Antibody Fv variants against a Bacillales ASCH/PUA domain-containing protein

The binder covers a surface of this ASCH/PUA domain-containing protein made largely of strands, together with adjoining loops and the C-terminal stretch. Charged side chains lie there beside small hydrophobic ones and exposed backbone. Every structure and outcome below is computed, and nothing has been measured at the bench.

Target: MSNQKHELKILPEYFQAVWDRTKTFEIRKNDRSFSVGDTLVLKEWTASEGYTGSAIVLNVTYLFDDLAFLKEGYVILGLSDYISREGLGDEN

Starting design: VH: QVQLKESGPGLVAPSQSLSITCTVSGFSLKSNRVHWVRQPPGKGLEWLGVIRPRGKKFYNSALMSRLSINRDNSKSQVFLKLNSLQTDDTAIYYCARGDTLVIFYLAYWGQGTLVTVSA VL: DIQMTQSPASLSASVGETVTITCRASENIRMNLAWYQHKQGKSPQLLVYNAKWLAEGVPSRFSGSGSGTQFSLKINSLQPEDFGSYYCQHSERGRITFGGGTKLEIK

In silico complex, binder last:
């Protein structure tokens, strides 16, 4: 069973949505060989200032890669609830 | 290669102020938080505070009236200042940082610097 | 504020024994817990993060377990270098809370 850990940049709008559980998935180019059971470290990041210091740690619960619906090389990653996180109270 | 090194005064008199510099290399202060932790003799680890990528600071509530943390990103330095020293501020002082997958935990520590507060 | 209660406060054991140190959080912290080793004269060393993942370079005789409010650090087949103090740690909103520590001494 795969249990790799992946660090991924995420823009603030999407970070907040994952934090709030209104967004429970990620769409990514599969350049990391993602698998169900893997851990994602979603690190909030902006082009102007880099990493904000906020992050969410969670697991991949589902992987969808059907070419009928997705551009080749992309996957949808279903996300668990967080297993640890550090968030918005840290800004500025 | 990630490194942190504390530089402090060694011996300081009560009622004076303590200043410690943490010099870092191998990472950017604009992208990483730096924590301060101390250990008084015969006691456990005590978290003092943190400065975050955007400069926001949080302090141990028991010390916040006397404590400040600042930085100079261009010099890769973080500064700890503790005012109105008492003898029970004697401790080994550490600065510390997480790694790329362990951002909430302190994977990298400086070697520590002993500060003795004594008349 | 979340309190982290470690037990035991001190522990004597012989080389080759297996020991378990526990940490209790005052509220559900999921898996946001780390374990550190601290030997006199050295810097603290991260052993376990996210309750169960071994930090880089840590021997496999160390293992972490638990979630929610109850956590354990297990050390199998103690070596001479394992004696020292152990701390659990939680982080929330940039603040860090350490447990009170467990001193592991050679019997």
């Amino acid at each position: 069973m795969s249990n790799q850990k992946h660090e991924l940049k995420i823009l603030p709008e999407y970070f907040q949505a994952v934090w709030d559980r209104t967004k429970t998935f990620e769409i990514r180019k599969n350049d990391r060989s993602f698998s169900v059971g893997d851990t994602l470290v979603l690190k909030e990041w902006t082009a102007s200032e880099g990493y904000t210091g906020s992050a969410i740690v969670l697991n991949v619960t589902y992987l969808f890669d059907d070419l009928a619906f997705l551009k080749e090389g992309y996957v949808i990653l279903g996300l668990s609830d967080y297993i640890s996180r550090e968030g918005l109270g840290d800004e500025n | 290669q990630v490194q942190l090194k504390e530089s402090g005064p060694g011996l300081v008199a009560p009622s004076q102020s303590l200043s410690i510099t943490c010099t870092v290399s191998g990472f950017s202060l604009k992208s990483n938080r730096v924590h301060w932790v101390r250990q008084p003799p015969g006691k456990g680890l005590e978290w003092l505070g943190v400065i975050r990528p955007r400069g926001k600071k949080f302090y141990n509530s028991a010390l916040m009236s006397r404590l400040s943390i600042n930085r100079d990103n261009s010099k890769s330095q973080v500064f700890l200042k503790l005012n109105s020293l008492q003898t029970d501020d004697t401790a080994i002082y550490y600065c510390a940082r997480g790694d790329t997958l362990v951002i909430f935990y302190l994977a990298y520590w400086g070697q520590g610097t002993l500060v003795t507060v004594s008349a | 504020d979340i309190q982290m209660t470690q037990s035991p406060a001190s522990l004597s054991a012989s080389v080759g024994e297996t020991v378990t140190i526990t940490c209790r959080a005052s509220e559900n912290i999921r898996m946001n817990l780390a374990w550190y080793q601290h030997k006199q004269g050295k810097s603290p060393q991260l052993l376990v993060y996210n309750a169960k993942w071994l930090a880089e370079g840590v021997p496999s005789r160390f293992s972490g377990s638990g979630s929610g409010t109850q956590f354990s650090l297990k050390i199998n087949s103690l070596q001479p270098e394992d004696f020292g103090s152990y701390y659990c740690q939680h982080s929330e909103r940039g603040r860090i809370t350490f447990g009170g520590g467990t001193k592991l001494e050679i019997k």

Binder residues carry H: for the heavy chain or L: for the light chain, and residues without a prefix belong to the target. Numbering is sequential along each chain and follows no antibody scheme. Each variant is made from the best design so far, called the parent, and compared with it.

In the starting model, H:Arg33, H:Arg54 and L:Arg30 form salt bridges with Glu86, Glu49 and Asp81, respectively. H:Phe104 lies against Ala55 and the stretch from Ser84 to Glu86, L:Trp53 rests on Lys5 and Thr39, and L:Met31 pairs backbone to backbone with Ile83.

Variant 1. H:p.Lys30Tyr in CDR-H1 and L:p.Glu92Asp in CDR-L3 replace residues that only graze Tyr51 and Glu86, respectively. Checked in silico, the pair looks like a wash, and the parent stays. Neither new residue keeps a steady contact, although H:Lys56 now meets Asp90 and H:Phe104 reaches Val57. Both positions seem too peripheral for these mutations to matter.

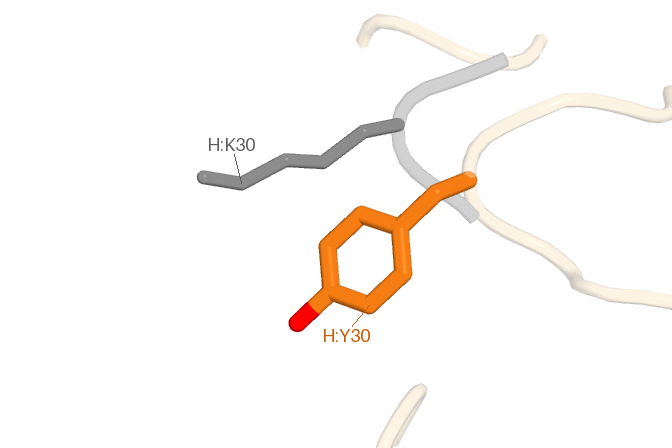
H:p.Lys30Tyr, with the old side chain gray and the new one orange; target residues are blue in close-ups, but none is near enough to appear here. These views use one predicted model apiece and draw its polar contacts as dashes; a bond that most other predictions lack is treated as absent in the text.

Variant 2. H:p.Arg33Tyr, H:p.Arg52Lys and H:p.Phe104Val alter all three heavy-chain CDRs. H:Arg33 bonds to Glu86 and the Gly53 backbone, H:Arg52 brushes Gly89, and H:Phe104 covers Ala55, Ser84, Arg85 and Glu86. The variant is a drop, predicted to bind far worse. It has no reliable placement on the target, so new contacts cannot be read. Losing the charge at H:33 or the broad ring at H:104 could be responsible, but the effects cannot be separated.

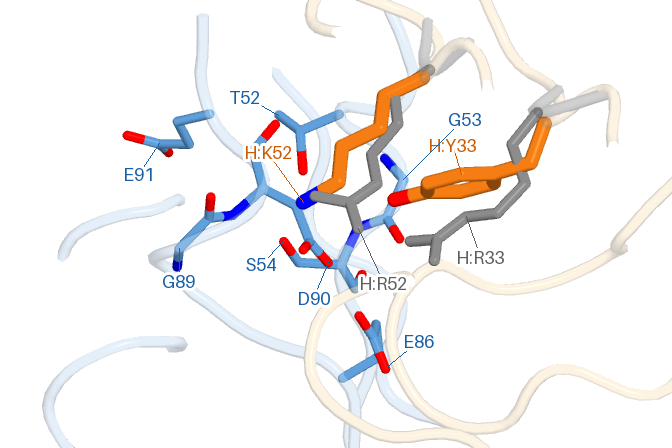
H:p.Arg52Lys and H:p.Arg33Tyr, laid onto the parent's pose, near Gly53, Glu86 and Gly89.

Variant 3. H:p.Ser31Lys changes a CDR-H1 residue with no lasting target contact, and L:p.Trp53Ser changes the CDR-L2 residue lying on Lys5 and Thr39. In the model, these mutations render the binder far less sticky, and they are discarded. No trustworthy bound arrangement emerges. The tryptophan is the likelier cause, since serine cannot cover the same surface, though the added lysine may contribute.

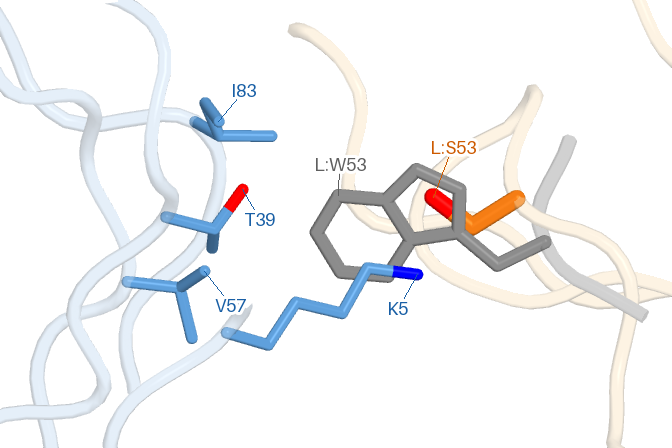
L:p.Trp53Ser beside Lys5, Thr39, Val57 and Ile83.

Variant 4. H:p.Arg52Gly and H:p.Pro53Asn in CDR-H2 come with H:p.Thr100Val in CDR-H3. The proline sits against Gly53, while the arginine skims Gly89 and the threonine skims Glu7 and Lys43. Once these mutations are made, the predicted interaction stays about level with the parent, which is retained. H:Asn53 leans on Thr52 and hydrogen-bonds to the backbone of Tyr51 and Thr52. H:Val100 meets Tyr51 and bonds through its backbone to Lys43, while H:Gly52 just reaches Leu88. The added contacts bring no clear gain, perhaps because polar groups must give up water to make them.

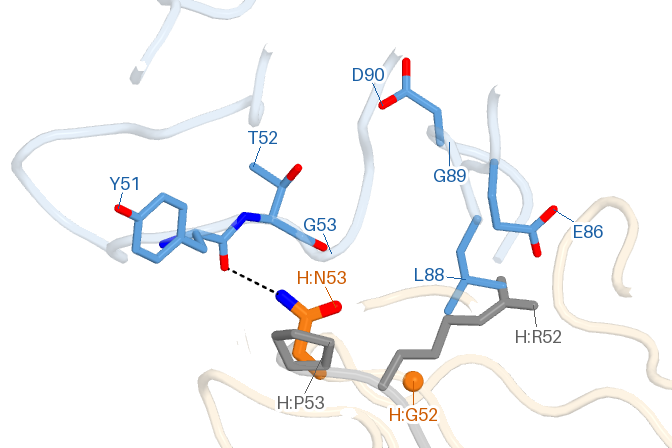
H:p.Pro53Asn and H:p.Arg52Gly with Tyr51, Thr52, Gly53 and Leu88.

Variant 5. H:p.Arg54Pro replaces the CDR-H2 arginine that pairs with Glu49 and touches Asn92. Checked in silico, it looks like a downgrade and is not kept. The model cannot place this binder with confidence. This lone mutation suggests that the salt bridge matters, although proline also restricts the backbone and may distort the loop.

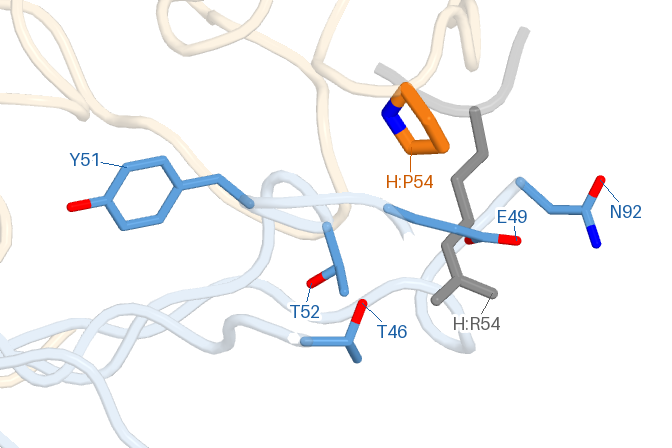
H:p.Arg54Pro near Thr46, Glu49, Thr52 and Asn92.

Variant 6. H:p.Arg52Tyr puts an aromatic ring where arginine makes only glancing contact with Gly89. The variant shows no real gain or loss in predicted binding, so the parent stands. The tyrosine lies against Gly53 and Leu88 and hydrogen-bonds to the Gly87 backbone. H:Arg54 adds bonds to Thr46 and the Gly50 backbone, but L:Met31 loses its backbone pairing with Ile83. Gains on one chain may be offset on the other.

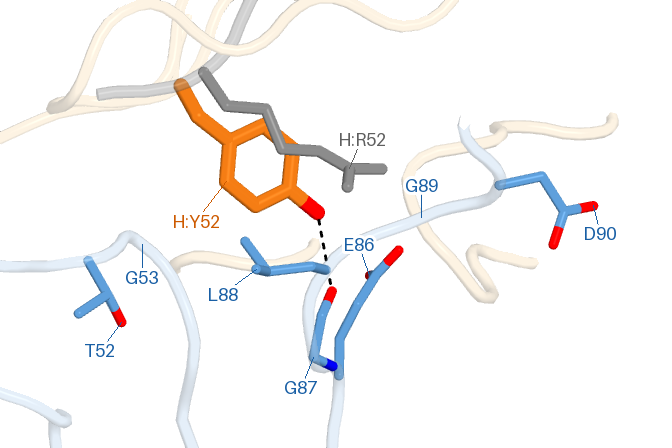
H:p.Arg52Tyr among Gly53, Gly87, Leu88 and Gly89.

Variant 7. H:p.Arg52His and H:p.Arg54Ala are combined with L:p.Ser91Asn in CDR-L3. H:Arg54 engages Glu49 and Asn92, whereas H:Arg52 and L:Ser91 only brush Gly89 and Glu86, respectively. In the model, the combination renders the binder less sticky, and it is set aside. Its position on the target is too uncertain to assign contacts. Removal of H:Arg54 is the leading suspect, in line with variant 5, but it is not isolated here.

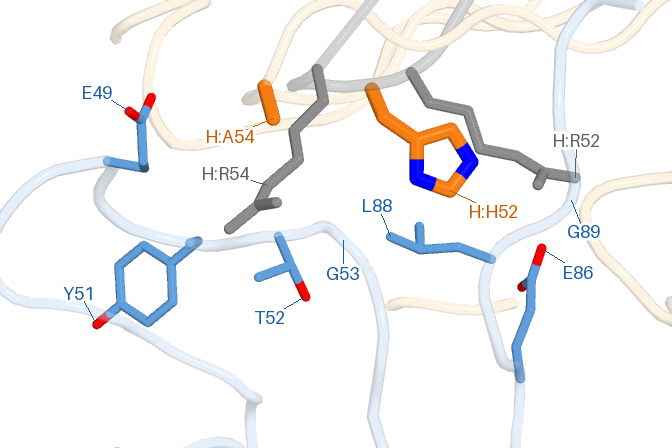
H:p.Arg52His and H:p.Arg54Ala with Glu49, Thr52, Gly53 and Gly89.

Variant 8. H:p.Arg33Lys changes the CDR-H1 residue that links the Gly53 backbone and the Glu86 side chain. Once it is made, the predicted interaction is strengthened, and this variant becomes the parent. Lysine keeps the hydrogen bond to Gly53 and also nestles against it, though the Glu86 salt bridge is absent from this model. Nearby, H:Arg52 now lies on Gly53 and bonds to Ser54 and the Thr52 backbone. The slimmer cation may let CDR-H2 settle closer to this target loop.

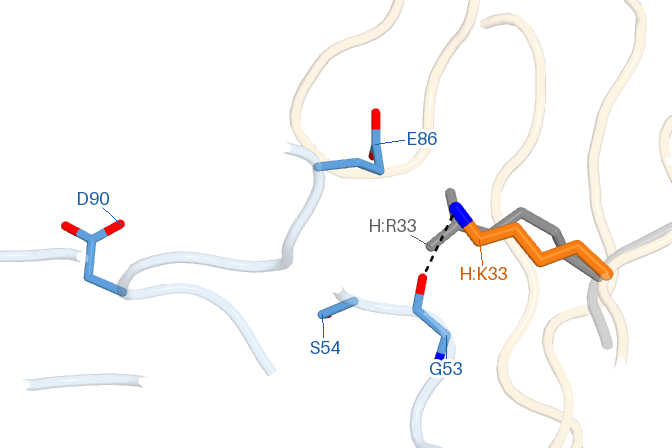
H:p.Arg33Lys with Gly53, Ser54, Glu86 and Asp90.

Variant 9. H:p.Arg52Trp is paired with H:p.Thr100Ser. In the current parent, H:Arg52 bonds to Ser54 and the backbone of Thr52 and Gly53 while resting on Gly53 and Leu88, and the H:Thr100 backbone bonds to Lys43. The variant is a keeper, predicted to bind better, and both mutations carry forward. The tryptophan spreads across Gly53, Ser54, Glu86, Gly87 and Leu88. The serine keeps the Lys43 bond and adds a hydrogen bond to Glu7, and L:Trp53 reaches Val57. Glycines leave backbone exposed, which could suit a flat ring, but tyrosine at H:52 gives no gain in variant 6, and the serine may matter as much or more.

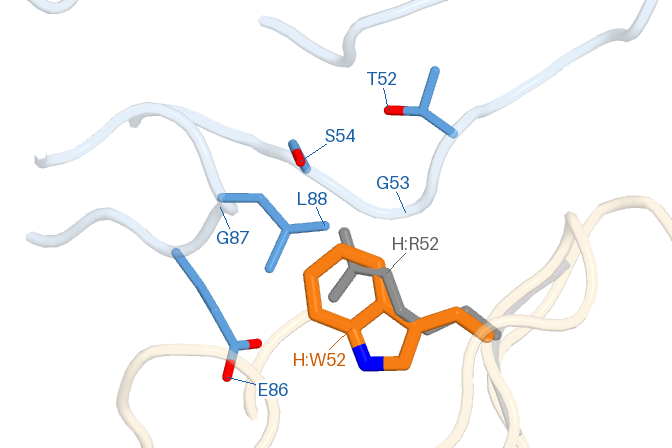
H:p.Arg52Trp with Gly53, Ser54, Glu86, Gly87 and Leu88.

Variant 10. H:p.Pro53Leu, H:p.Ile103Pro and L:p.Arg93Asn fall in CDR-H2, CDR-H3 and CDR-L3. H:Pro53 lies along Tyr51, Thr52 and Gly53, H:Ile103 contacts Lys43 and Ala55, and L:Arg93 forms a salt bridge with Asp90. Checked in silico, the set looks like an upgrade and becomes the parent. H:Leu53 covers the same residues as before, while H:Pro103 and L:Asn93 hardly reach the target. H:Lys33 lets go of Gly53, and H:Trp52 of Ser54. In exchange, the H:Leu101 backbone bonds to Lys43, H:Val102 meets Val57, and L:Asn32 bonds to the Arg85 backbone. The mutated residues' own contacts do not explain the gain, which may come from a reshaped CDR-H3.

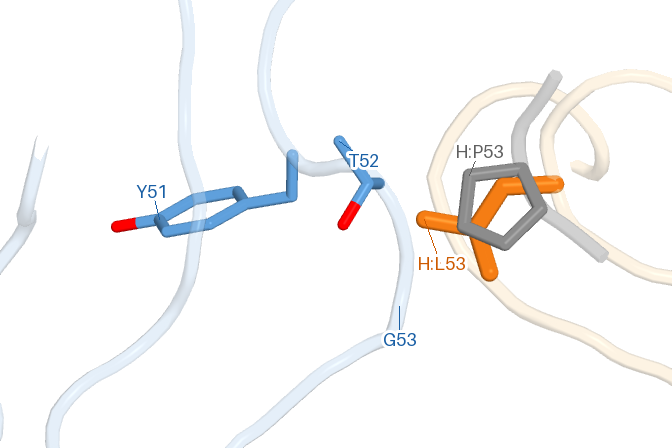
H:p.Pro53Leu beside Tyr51, Thr52 and Gly53.

Variant 11. H:p.Trp52Val puts a small branched side chain in place of the ring covering Gly53, Glu86 and Leu88. In the model, it leaves the binder about as sticky as before, and the parent is unchanged. Valine touches Leu88 alone. H:Phe58 loses its own contact with Leu88, and the L:Glu92 backbone gains a bond to Glu86. The large ring therefore seems dispensable in this parent.

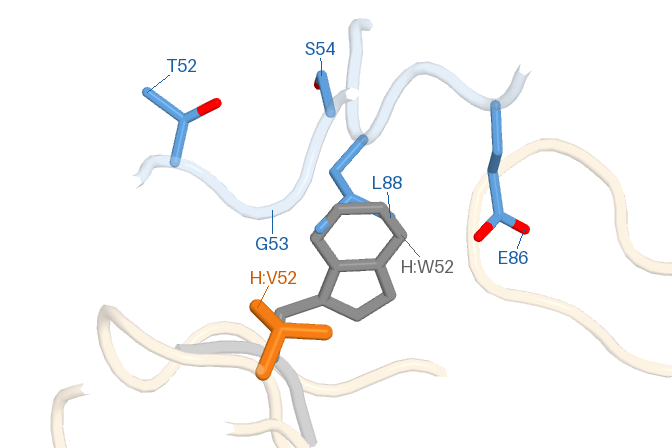
H:p.Trp52Val near Gly53, Glu86 and Leu88.

Variant 12. L:p.Trp53Tyr exchanges one aromatic residue for another over Lys5 and Thr39. Once it is made, the predicted interaction is severely undermined, and the tryptophan stays. Tyrosine only skims Asn3 and Thr39. Despite new contacts elsewhere, CDR-H3 also gives ground, as H:Leu101 loses Val41 and Lys43 and H:Val102 loses Val57. The larger indole probably covers the aliphatic stem of Lys5 and helps seat the neighbouring loop, a reading that also fits variant 3.

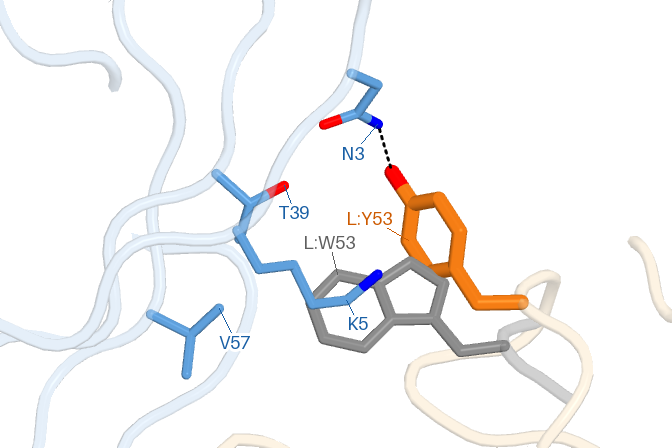
L:p.Trp53Tyr with Asn3, Lys5, Thr39 and Val57.

Variant 13. H:p.Val102Tyr changes the CDR-H3 residue resting on Val57, and L:p.Gly94Thr changes the CDR-L3 residue whose backbone bonds to Glu86. The variant is a drop, expected to bind far worse. Tyrosine contacts Lys5, Val41 and Val57, while threonine meets Leu88 and no longer bonds to Glu86. The ring may crowd the strand surface, or CDR-L3 may need glycine to present its backbone, and this pair cannot tell the two apart.

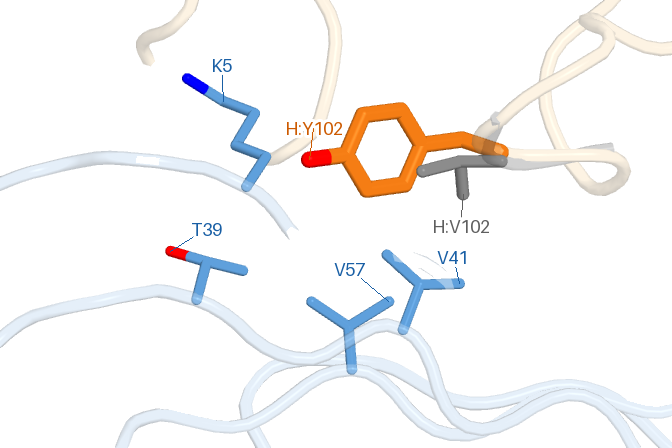
H:p.Val102Tyr among Lys5, Thr39, Val41 and Val57.

Variant 14. H:p.Leu101Asp comes with L:p.Asn32Ser and L:p.Asn93Asp. H:Leu101 lies on Lys5 and Val41, with its backbone bonded to Lys43. L:Asn32 in CDR-L1 touches Ser84 and bonds to the Arg85 backbone, and L:Asn93 grazes Glu86 and Gly87. Checked in silico, the set looks like a large downgrade and is rejected. H:Asp101 loses the leucine's contacts and sits close to the like charge of Glu7. L:Ser32 keeps Ser84 but not the Arg85 bond, and L:Asp93 remains marginal. Trading hydrophobic contact for repulsion is a plausible cause, though the light-chain mutations may share the blame.

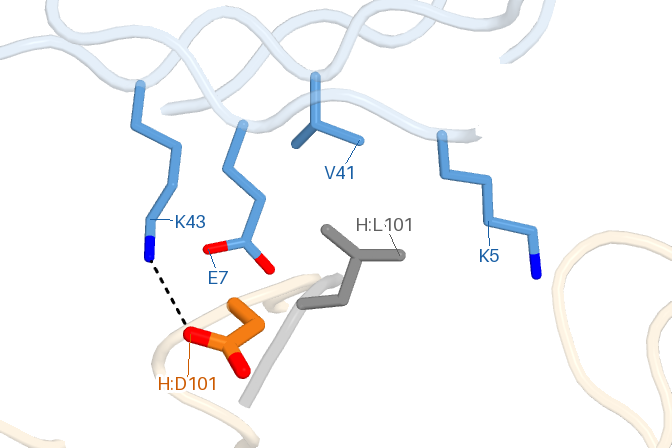
H:p.Leu101Asp with Lys5, Glu7, Val41 and Lys43.

Variant 15. H:p.Leu53Gln and H:p.Ser100Arg are joined by L:p.Asn50Ile in CDR-L2. The leucine runs along Tyr51 to Gly53, the serine's backbone bonds to Lys43, and the asparagine bonds to Ser84. Once these mutations are made, the predicted interaction is roughly preserved, and the parent remains. H:Gln53 touches only Thr52, H:Arg100 keeps the backbone bond, and L:Ile50 meets Val57. H:Tyr105 and L:Asn32 take over hydrogen bonding to Ser84, while H:Lys33 loses the Glu86 salt bridge it has in this parent. These exchanges appear to balance.

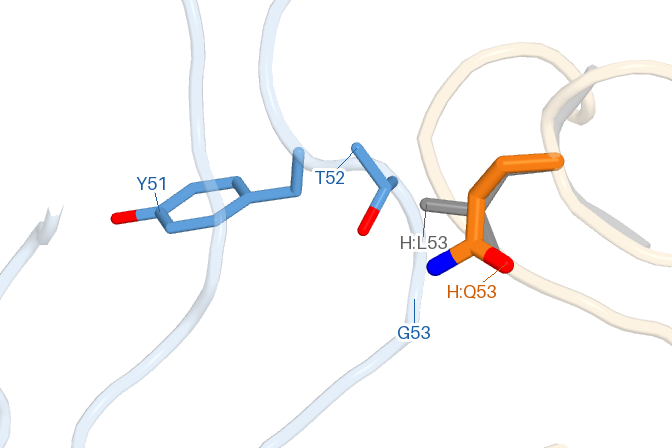
H:p.Leu53Gln beside Tyr51, Thr52 and Gly53.

The best design overall is variant 10, which carries H:p.Arg33Lys, H:p.Arg52Trp, H:p.Pro53Leu, H:p.Thr100Ser, H:p.Ile103Pro and L:p.Arg93Asn. Its interface is modelled with confidence, and its predicted binding is far better than that of the starting design.

Final design: VH: QVQLKESGPGLVAPSQSLSITCTVSGFSLKSNKVHWVRQPPGKGLEWLGVIWLRGKKFYNSALMSRLSINRDNSKSQVFLKLNSLQTDDTAIYYCARGDSLVPFYLAYWGQGTLVTVSA VL: DIQMTQSPASLSASVGETVTITCRASENIRMNLAWYQHKQGKSPQLLVYNAKWLAEGVPSRFSGSGSGTQFSLKINSLQPEDFGSYYCQHSENGRITFGGGTKLEIK

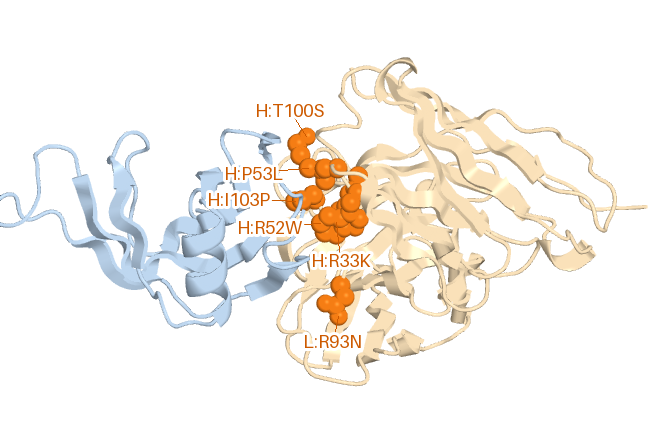
The whole final complex, with the target pale blue, the binder pale orange and the side chains that differ from the start as orange spheres.

On the strand surface around Lys5, Thr39, Val41 and Val57, the predictions favor closely fitted hydrophobic side chains. The clearest case is tryptophan at L:53, where even tyrosine falls far short. H:Leu101, H:Val102 and H:Phe104 extend this cover toward Ser84 and Glu86, though each is changed only alongside other mutations.

Around that patch, the predictions favor positive residues facing target acids: arginine at H:54 for Glu49, and lysine in preference to arginine at H:33, near Glu86. The stretch from Asp81 to Glu86 is also held by L:Arg30 and L:Met31, both untested, and by hydrogen bonds from L:Asn32, L:Ser91 and the L:Gly94 backbone. H:52, H:53 and H:100 accept quite different side chains, the last probably because it bonds mainly through its backbone.

The predictions argue against shrinking L:Trp53 or removing H:Arg54. Less directly, they argue against an acid at H:101 beside Glu7, a small residue at H:104, and added bulk at H:102 or L:94. Extra contacts alone are no sure sign of better predicted binding.